The target is a ribulose bisphosphate carboxylase small subunit domain-containing protein from Nostocales, possibly just one domain of it.

Target sequence: MLSQGYRIGLEHVDARRFRTGSWASCATVQTQDEKEAIAALSACLSEHNNEYVRLFGIDPSAERRVLETIIQRPES

Starting nanobody, numbered sequentially along the chain: QVQLQESGGGTVQPGGSLKLSCSAAPEYSRIFRTVGWFRQAPGQEREFVAGIDLNDDTTYYADSVKGRFTISRDNAMNAVYLQMNSVKAEDTAVYYCAAESVLGLVRPGLKPDYWGQGTQVTVSS

Predicted structure:
Amino acid sequence: MLSQGYRIGLEHVDARRFRTGSWASCATVQTQDEKEAIAALSACLSEHNNEYVRLFGIDPSAERRVLETIIQRPES
Amino acid sequence: QVQLQESGGGTVQPGGSLKLSCSAAPEYSRIFRTVGWFRQAPGQEREFVAGIDLNDDTTYYADSVKGRFTISRDNAMNAVYLQMNSVKAEDTAVYYCAAESVLGLVRPGLKPDYWGQGTQVTVSS
Repeated sequence: MLSQGYRIGLEHVDARRFRTGSWASCATVQTQDEKEAIAALSACLSEHNNEYVRLFGIDPSAERRVLETIIQRPES
Repeated sequence: QVQLQESGGGTVQPGGSLKLSCSAAPEYSRIFRTVGWFRQAPGQEREFVAGIDLNDDTTYYADSVKGRFTISRDNAMNAVYLQMNSVKAEDTAVYYCAAESVLGLVRPGLKPDYWGQGTQVTVSS
């Protein structure tokens, strides 16, 4: 089950819209390639450096999100 | 391309002090969640020494180094440090900086994803 090729999704949201759960997708997601994933992570985190950013896996067999976690929070 | 690089190793007398540094390449500094130090003496398995969670600065130490070693970070320099005090002969080892990226949160396995080349610390009288 683990390491079974989950695709990776990235989403961001500013502090105001965080309360309503209005997450938006970053420009590049849905890749398992480590180099591409690192590039997408770095770009998303840098472009949205004062926003919440969350990372999640997408189970290809069920097409659902798994292991979702917030990896960046805005500074206040 | 080198993602992590250690420096500061060398020879130190028992009871002395030494400070190790670990630098991250700029494109990796945003994606590391945890950074830590491991060490390996000849004929031994690599063992955990200390770690720091870069999100909240929570620190972790192996029992063998608690009270003697301190891990810290410098956000401006994208660096993590291991201050080694009251060193003992058994601290002699190659010290490796290691990091787990945020990708490890969605890929099972608690092992560090990235390793430095290692720096030698020798405690000798």

All structures and binding effects here are a model's predictions, presumably reasonable but not measured.

## Trial 1

The changes are p.Val102Gly and p.Tyr114Asp, both in CDR3. The starting nanobody has no reliable placement on the target, so neither old residue has known partners. The variant ranks lower and is dropped. Its position is also uncertain, leaving no contacts to explain the loss.

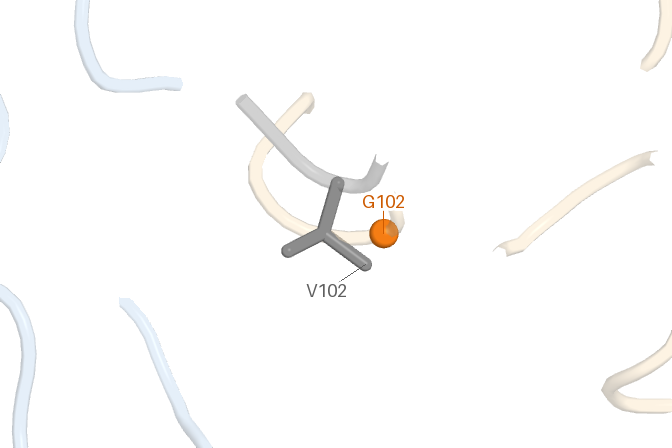
The p.Val102Gly site with the old binder laid onto the new pose, old side chain gray and new orange; target residues, blue in close-ups, are too distant to draw. Only one of the repeated predictions is pictured each time, with dashes for its possible hydrogen bonds; the text goes by what most predictions agree on, which may be fewer bonds.

## Trial 2

In CDR3, p.Val102His and p.Leu105Asp replace two hydrophobic residues, of unknown contacts, with polar ones. Predicted binding is essentially unchanged, and the start remains the running best. The model still cannot place the binder with confidence.

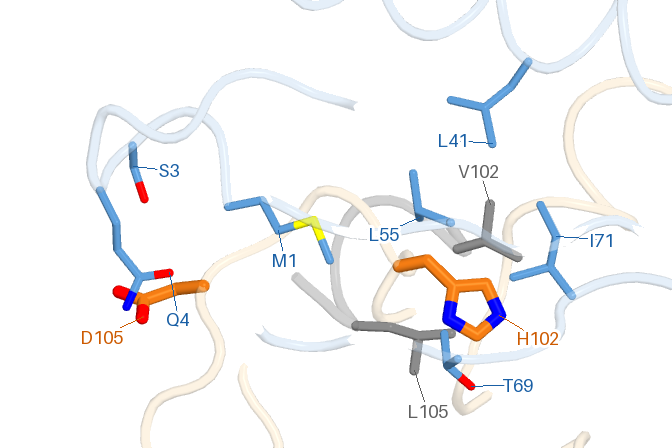
The changes p.Val102His and p.Leu105Asp, with target residues including Leu41, Leu55, Thr69 and Ile71.

## Trial 3

This trial combines p.Tyr28Phe in CDR1 with p.Leu103Asp and p.Leu105Val in CDR3, again without established partners. A predicted loss follows, and none is kept. With docking unresolved, the cause is unclear.

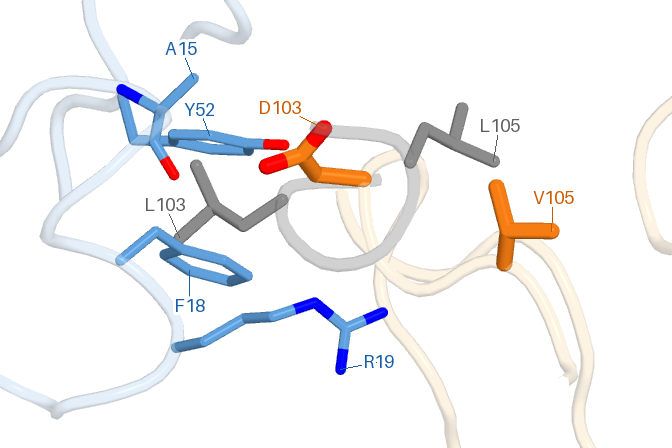
The changes p.Leu103Asp and p.Leu105Val, old binder laid onto the new pose, with target Ala15, Phe18, Arg19 and Tyr52.

## Trial 4

The change p.Val106Pro puts a backbone-restricting ring into CDR3, replacing a valine whose contacts are undefined. It ranks about level and is not adopted. No dependable binding mode emerges.

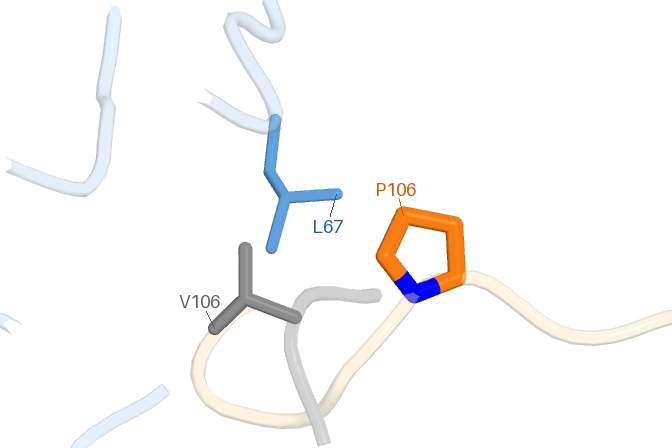
The change p.Val106Pro, old binder laid onto the new pose, with target Leu67.

## Trial 5

Here p.Ile31Val removes a carbon in CDR1 and p.Ser101Thr adds one in CDR3; neither old residue has assignable contacts. Predicted binding is improved, and the pair enters the running best.

The binder now has a defined position on a target helix. Its Val31 rests against target Ile38, Leu41 and Ser42, and its Thr101 also meets Ile38. Compact, branched side chains plausibly fit this largely hydrophobic face, though the trial cannot divide the credit.

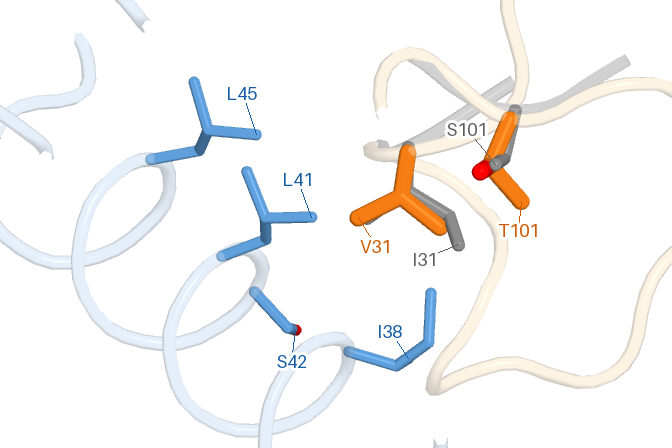
The changes p.Ile31Val and p.Ser101Thr, with target Ile38, Leu41, Ser42 and Leu45.

## Trial 6

Two CDR3 changes, p.Thr101Arg and p.Leu105Asn, replace residues that touch target Ile38 and Thr69, respectively. The predicted loss is large, and both are discarded. The binder loses its defined position. A long, charged arginine may fit poorly against Ile38, and asparagine offers less nonpolar surface than leucine; either could be responsible.

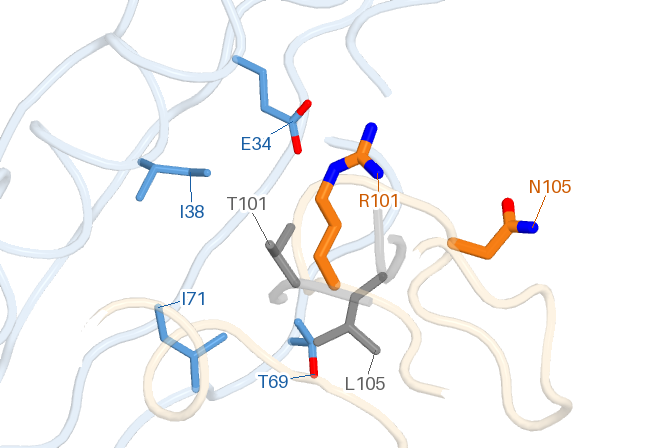
The changes p.Thr101Arg and p.Leu105Asn, with target Glu34, Ile38, Thr69 and Ile71.

## Trial 7

The change p.Val102Leu lengthens a CDR3 side chain lying among target Leu41, Leu55 and Ile71, where helix meets strands. It ranks higher and is carried forward.

Leucine keeps Leu41 and Ile71 but no longer touches target Leu55, and binder Leu105 loses target Thr69. These contacts do not explain the gain, although leucine may fill the hydrophobic space more snugly.

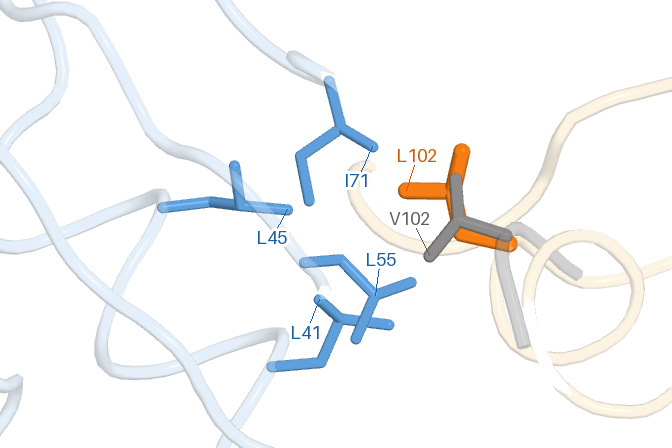
The change p.Val102Leu, with target Leu41, Leu45, Leu55 and Ile71.

## Trial 8

With p.Val106Ile, a carbon is added to a CDR3 residue resting on target Leu55, Phe56, Gly57 and Leu67. Predicted binding is about unchanged, so valine stays. Isoleucine reaches target Ile8 but gives up Gly57, apparently an even exchange on a patch that accepts either side chain.

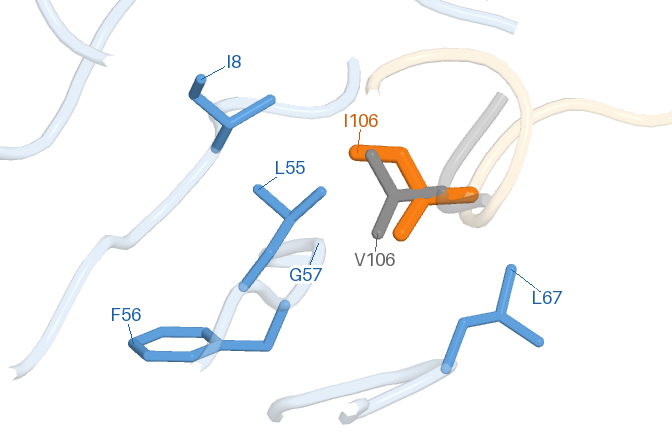
The change p.Val106Ile, with target Ile8, Leu55, Phe56, Gly57 and Leu67.

## Trial 9

This trial pairs p.Val31Ile with p.Val106Ile. Binder Val31 touches target Ile38, Leu41 and Ser42, while Val106 lies on target Leu55, Phe56, Gly57 and Leu67. The pair ranks worse and is set aside.

Binder Ile31 keeps the same partners, Ile106 exchanges target Leu67 for Tyr6 and Ile8, and binder Leu105 gains target Leu55. Since p.Val106Ile alone is neutral on this background, the likely cost is at position 31, where the extra carbon may crowd the helix.

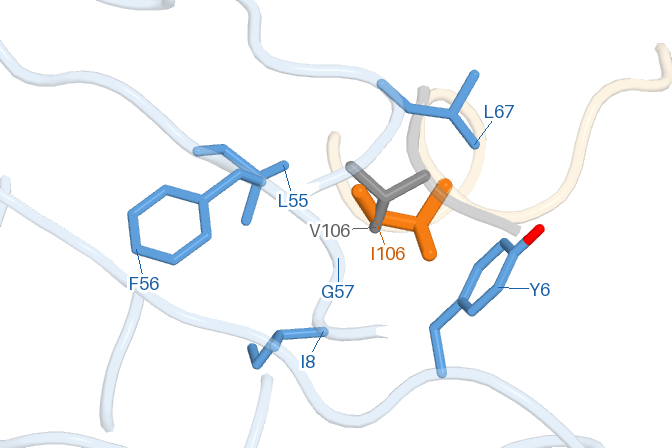
The change p.Val106Ile, with target Tyr6, Ile8, Leu55, Phe56, Gly57 and Leu67.

## Trial 10

The CDR3 changes are p.Arg107Lys and p.Tyr114Ser. Binder Arg107 hydrogen-bonds to the backbone of target Tyr6, and Tyr114 only grazes target Glu34 and Ile38. Predicted binding is reduced, and neither is retained.

Lysine forms a salt bridge with Glu34 in place of the backbone bond, while serine makes no lasting contact. Binder Arg30, Val31 and Leu103 also lose target Ser46, Ile38 and Ile8, respectively. An exposed salt bridge probably cannot repay this wider loosening.

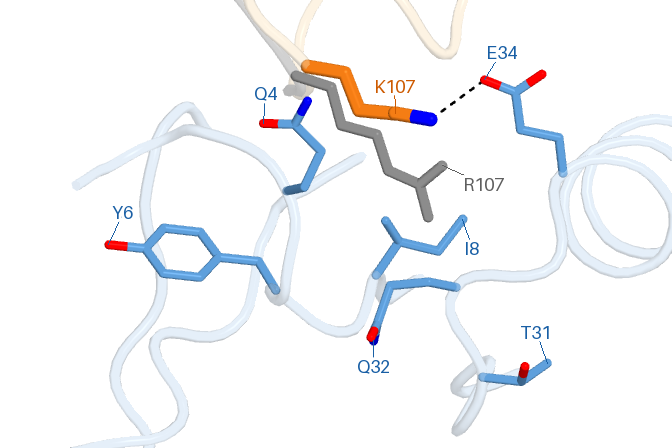
The change p.Arg107Lys, with target residues including Tyr6, Ile8 and Glu34.

## Trial 11

The changes p.Tyr28Glu in CDR1 and p.Leu103Phe in CDR3 alter two neighbors of target Ile38; Leu103 also touches target Ile8 and Ala37. The variant ranks far lower and is dropped. It can no longer be placed reliably. Glutamate may bring an unwelcome charge to the hydrophobic helix face, phenylalanine may be too bulky, or both.

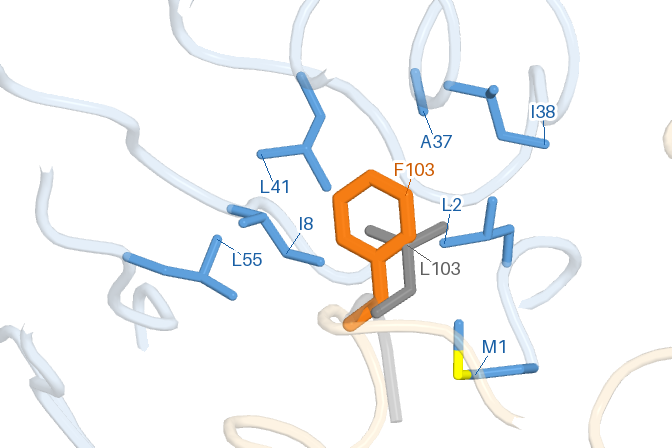
The change p.Leu103Phe, with target residues including Ile8, Ala37, Ile38 and Leu41.

## Trial 12

This trial combines p.Asn55Leu in CDR2 with p.Val106Ile and p.Arg107Tyr in CDR3. Binder Asn55 has no stable partner, Val106 covers target Leu55, Phe56, Gly57 and Leu67, and Arg107 bonds to the target's Tyr6 backbone. The result is a predicted gain, and all three join the running best.

Binder Leu55 reaches target Ile71, and Ile106 trades Leu67 for target Tyr6 and Ile8. Binder Tyr107 lies against target Leu2, Ser3, Tyr6, Ile8 and Thr31, hydrogen-bonding to the last. Binder Leu105 also picks up target Leu55 and Thr69. Broader hydrophobic coverage probably helps. As Ile106 is neutral alone, positions 55 and 107 are the likelier contributors.

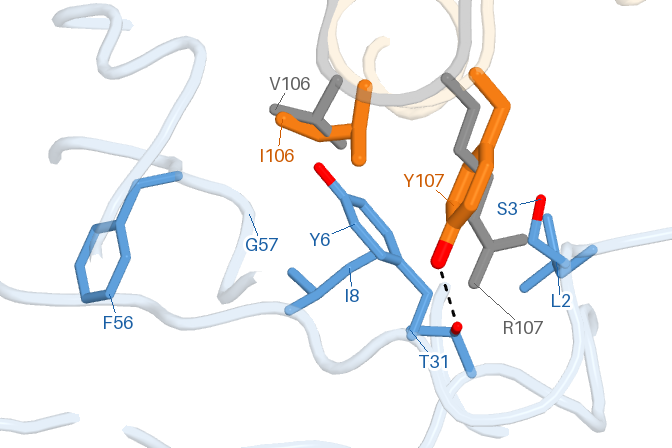
The changes p.Val106Ile and p.Arg107Tyr, with target residues including Leu2, Tyr6, Ile8, Thr31 and Phe56.

## Trial 13

The changes are p.Leu55Ala in CDR2, plus p.Leu105Lys and p.Asp113Glu in CDR3. Binder Leu55 touches target Ile71, Leu105 touches target Leu55 and Thr69, and Asp113 sits near the like charge of target Glu34. Predicted binding is sharply reduced, so the running best stands.

Alanine and glutamate make no consistent contact, and lysine just brushes target Leu67 and Thr69. Removing both leucines from the strands likely outweighs any relief of charge repulsion.

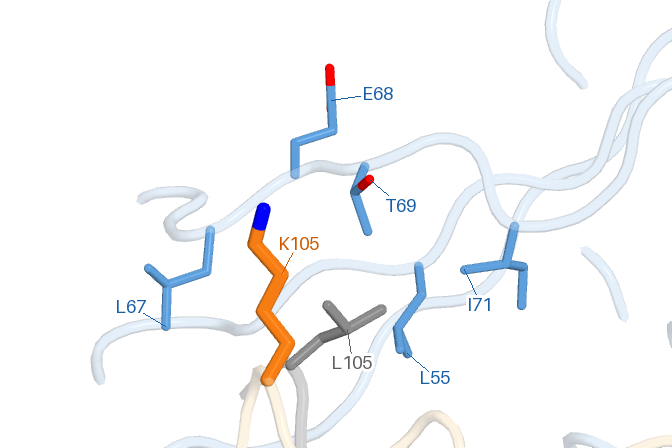
The change p.Leu105Lys, with target residues including Leu55, Leu67, Thr69 and Ile71.

## Trial 14

In CDR3, p.Leu105Asn replaces the leucine on target Leu55 and Thr69, and p.Tyr107Ile replaces the ring that spans target Leu2, Ser3, Tyr6 and Ile8 and bonds to Thr31. This ranks lower and is not kept.

Asparagine finds no regular partner, and isoleucine touches only target Met1 and Ile8, without a hydrogen bond. Between them, binder Ile106 loses target Phe56 and Gly57, suggesting that its neighbors help seat it.

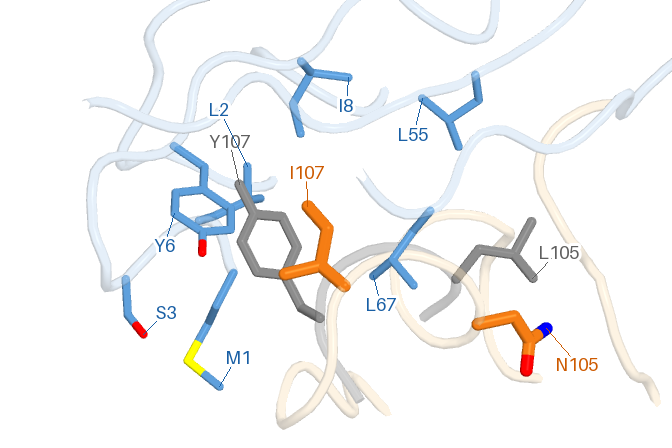
The changes p.Leu105Asn and p.Tyr107Ile, with target residues including Met1, Tyr6, Ile8 and Leu55.

## Trial 15

The changes p.Asp57Gly in CDR2 and p.Pro112Phe in CDR3 affect residues with no persistent target contact. The design ranks better, and both are carried forward. Neither new residue holds a contact either, so the interface does not explain the gain. Altered loop flexibility or the removed negative charge might contribute.

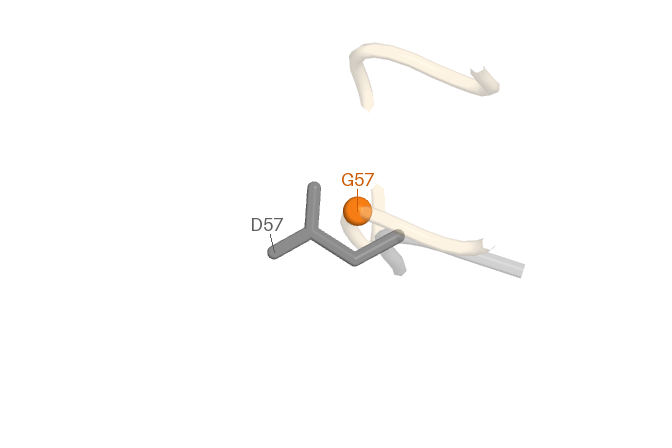
The change p.Asp57Gly, with no target residue near enough to draw.

## Trial 16

Here p.Ser29Ala in CDR1 and p.Gly104Ser in CDR3 swap small residues that do not steadily engage the target. Predicted binding is effectively unchanged, and the pair is left out. The replacements also lack stable partners, which probably explains the tolerance.

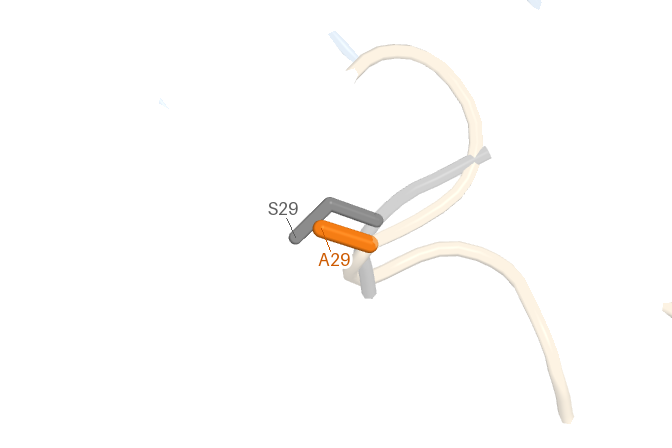
The change p.Ser29Ala, with no target residue within drawing distance.

## Trial 17

The changes p.Thr101Ser, p.Ile106Val and p.Tyr107Arg restore starting residues in CDR3. Binder Thr101 touches target Ile38, and Ile106 spans target Tyr6, Ile8, Leu55, Phe56, Gly57 and Leu67. In the running best, Tyr107 lies along target Leu2, Gln4, Tyr6 and Ile8 and bonds to the Tyr6 backbone. The reversions bring a predicted loss and are discarded.

Serine scarcely reaches Ile38, valine keeps only target Leu55 and Phe56, and arginine skims target Gln4 and Gly5. Packing thins at all three sites, so the cost may be shared.

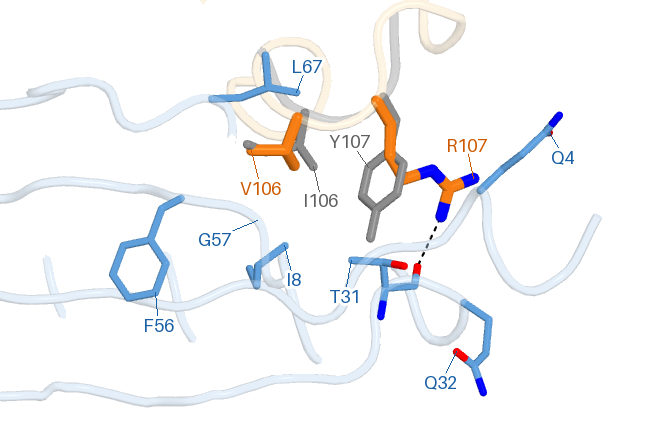
The changes p.Ile106Val and p.Tyr107Arg, with target residues including Gln4, Ile8, Phe56 and Leu67.

## Trial 18

This trial makes p.Arg30Asn in CDR1 and p.Leu103Asn in CDR3. Binder Arg30 lies across target Leu45 and Ser46 and hydrogen-bonds to Gln72, while Leu103 contacts target Ala37, Ile38 and Leu41. The variant ranks far worse and is dropped.

Binder Asn30 keeps Leu45 and hydrogen-bonds to target Ser42 and Ser46, but loses Gln72. Binder Asn103 touches target Ile8 and Leu41, giving up Ala37 and Ile38, and Ile106 loses Ile8. Burying an amide among hydrophobic residues is probably costly despite the new bonds nearby, though the shorter side chain at 30 may also matter.

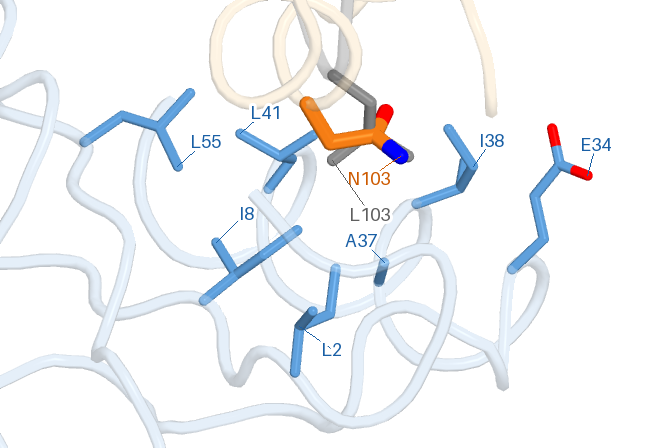
The change p.Leu103Asn, with target residues including Ile8, Ala37, Ile38 and Leu41.

## The overall best and what the predictions favor

The overall best comes from trial 15 and carries p.Ile31Val, p.Asn55Leu, p.Asp57Gly, p.Ser101Thr, p.Val102Leu, p.Val106Ile, p.Arg107Tyr and p.Pro112Phe. It ranks far higher than the start, with a moderately confident predicted interface.

Its sequence: QVQLQESGGGTVQPGGSLKLSCSAAPEYSRVFRTVGWFRQAPGQEREFVAGIDLLDGTTYYADSVKGRFTISRDNAMNAVYLQMNSVKAEDTAVYYCAAETLLGLIYPGLKFDYWGQGTQVTVSS

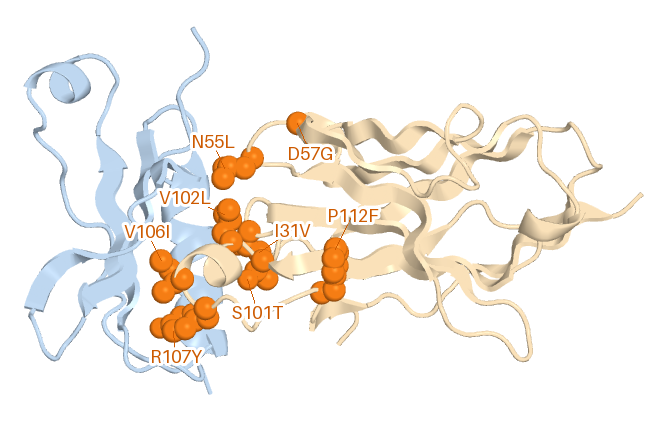
The whole final complex, target pale blue and binder pale orange, with side chains that differ from the start as orange spheres.

The predictions favor close-fitting hydrophobic coverage of the target's helix and adjoining strands. On the helix face around target Ala37, Ile38 and Leu41, the binder uses compact Val31 and Thr101, aromatic Tyr28 and aliphatic Leu103. Binder Leu102, the only isolated improvement, bridges target Leu41 and Ile71.

On the strands, the favored binder residues are Leu55 against target Ile71, Leu105 against target Leu55 and Thr69, and isoleucine or valine at 106 over target Leu55 and Phe56. Binder Tyr107 offers both a ring and a hydrogen bond to the target's N-terminal stretch around Tyr6. Other hydrogen bonds line the edge: binder Arg30 to target Gln72, Tyr114 to target Glu34, and a backbone bond between binder Glu27 and target Ser42. Binder Gly57 and Phe112 are favored together, for reasons unknown.

The predictions argue against charge at binder positions 28 and 101, polar replacements for Leu103 or Leu105, extra bulk at 31 or 103, and trading hydrophobic packing for a salt bridge or extra hydrogen bonds. These warnings rest on combined changes, so each is less certain for any single position.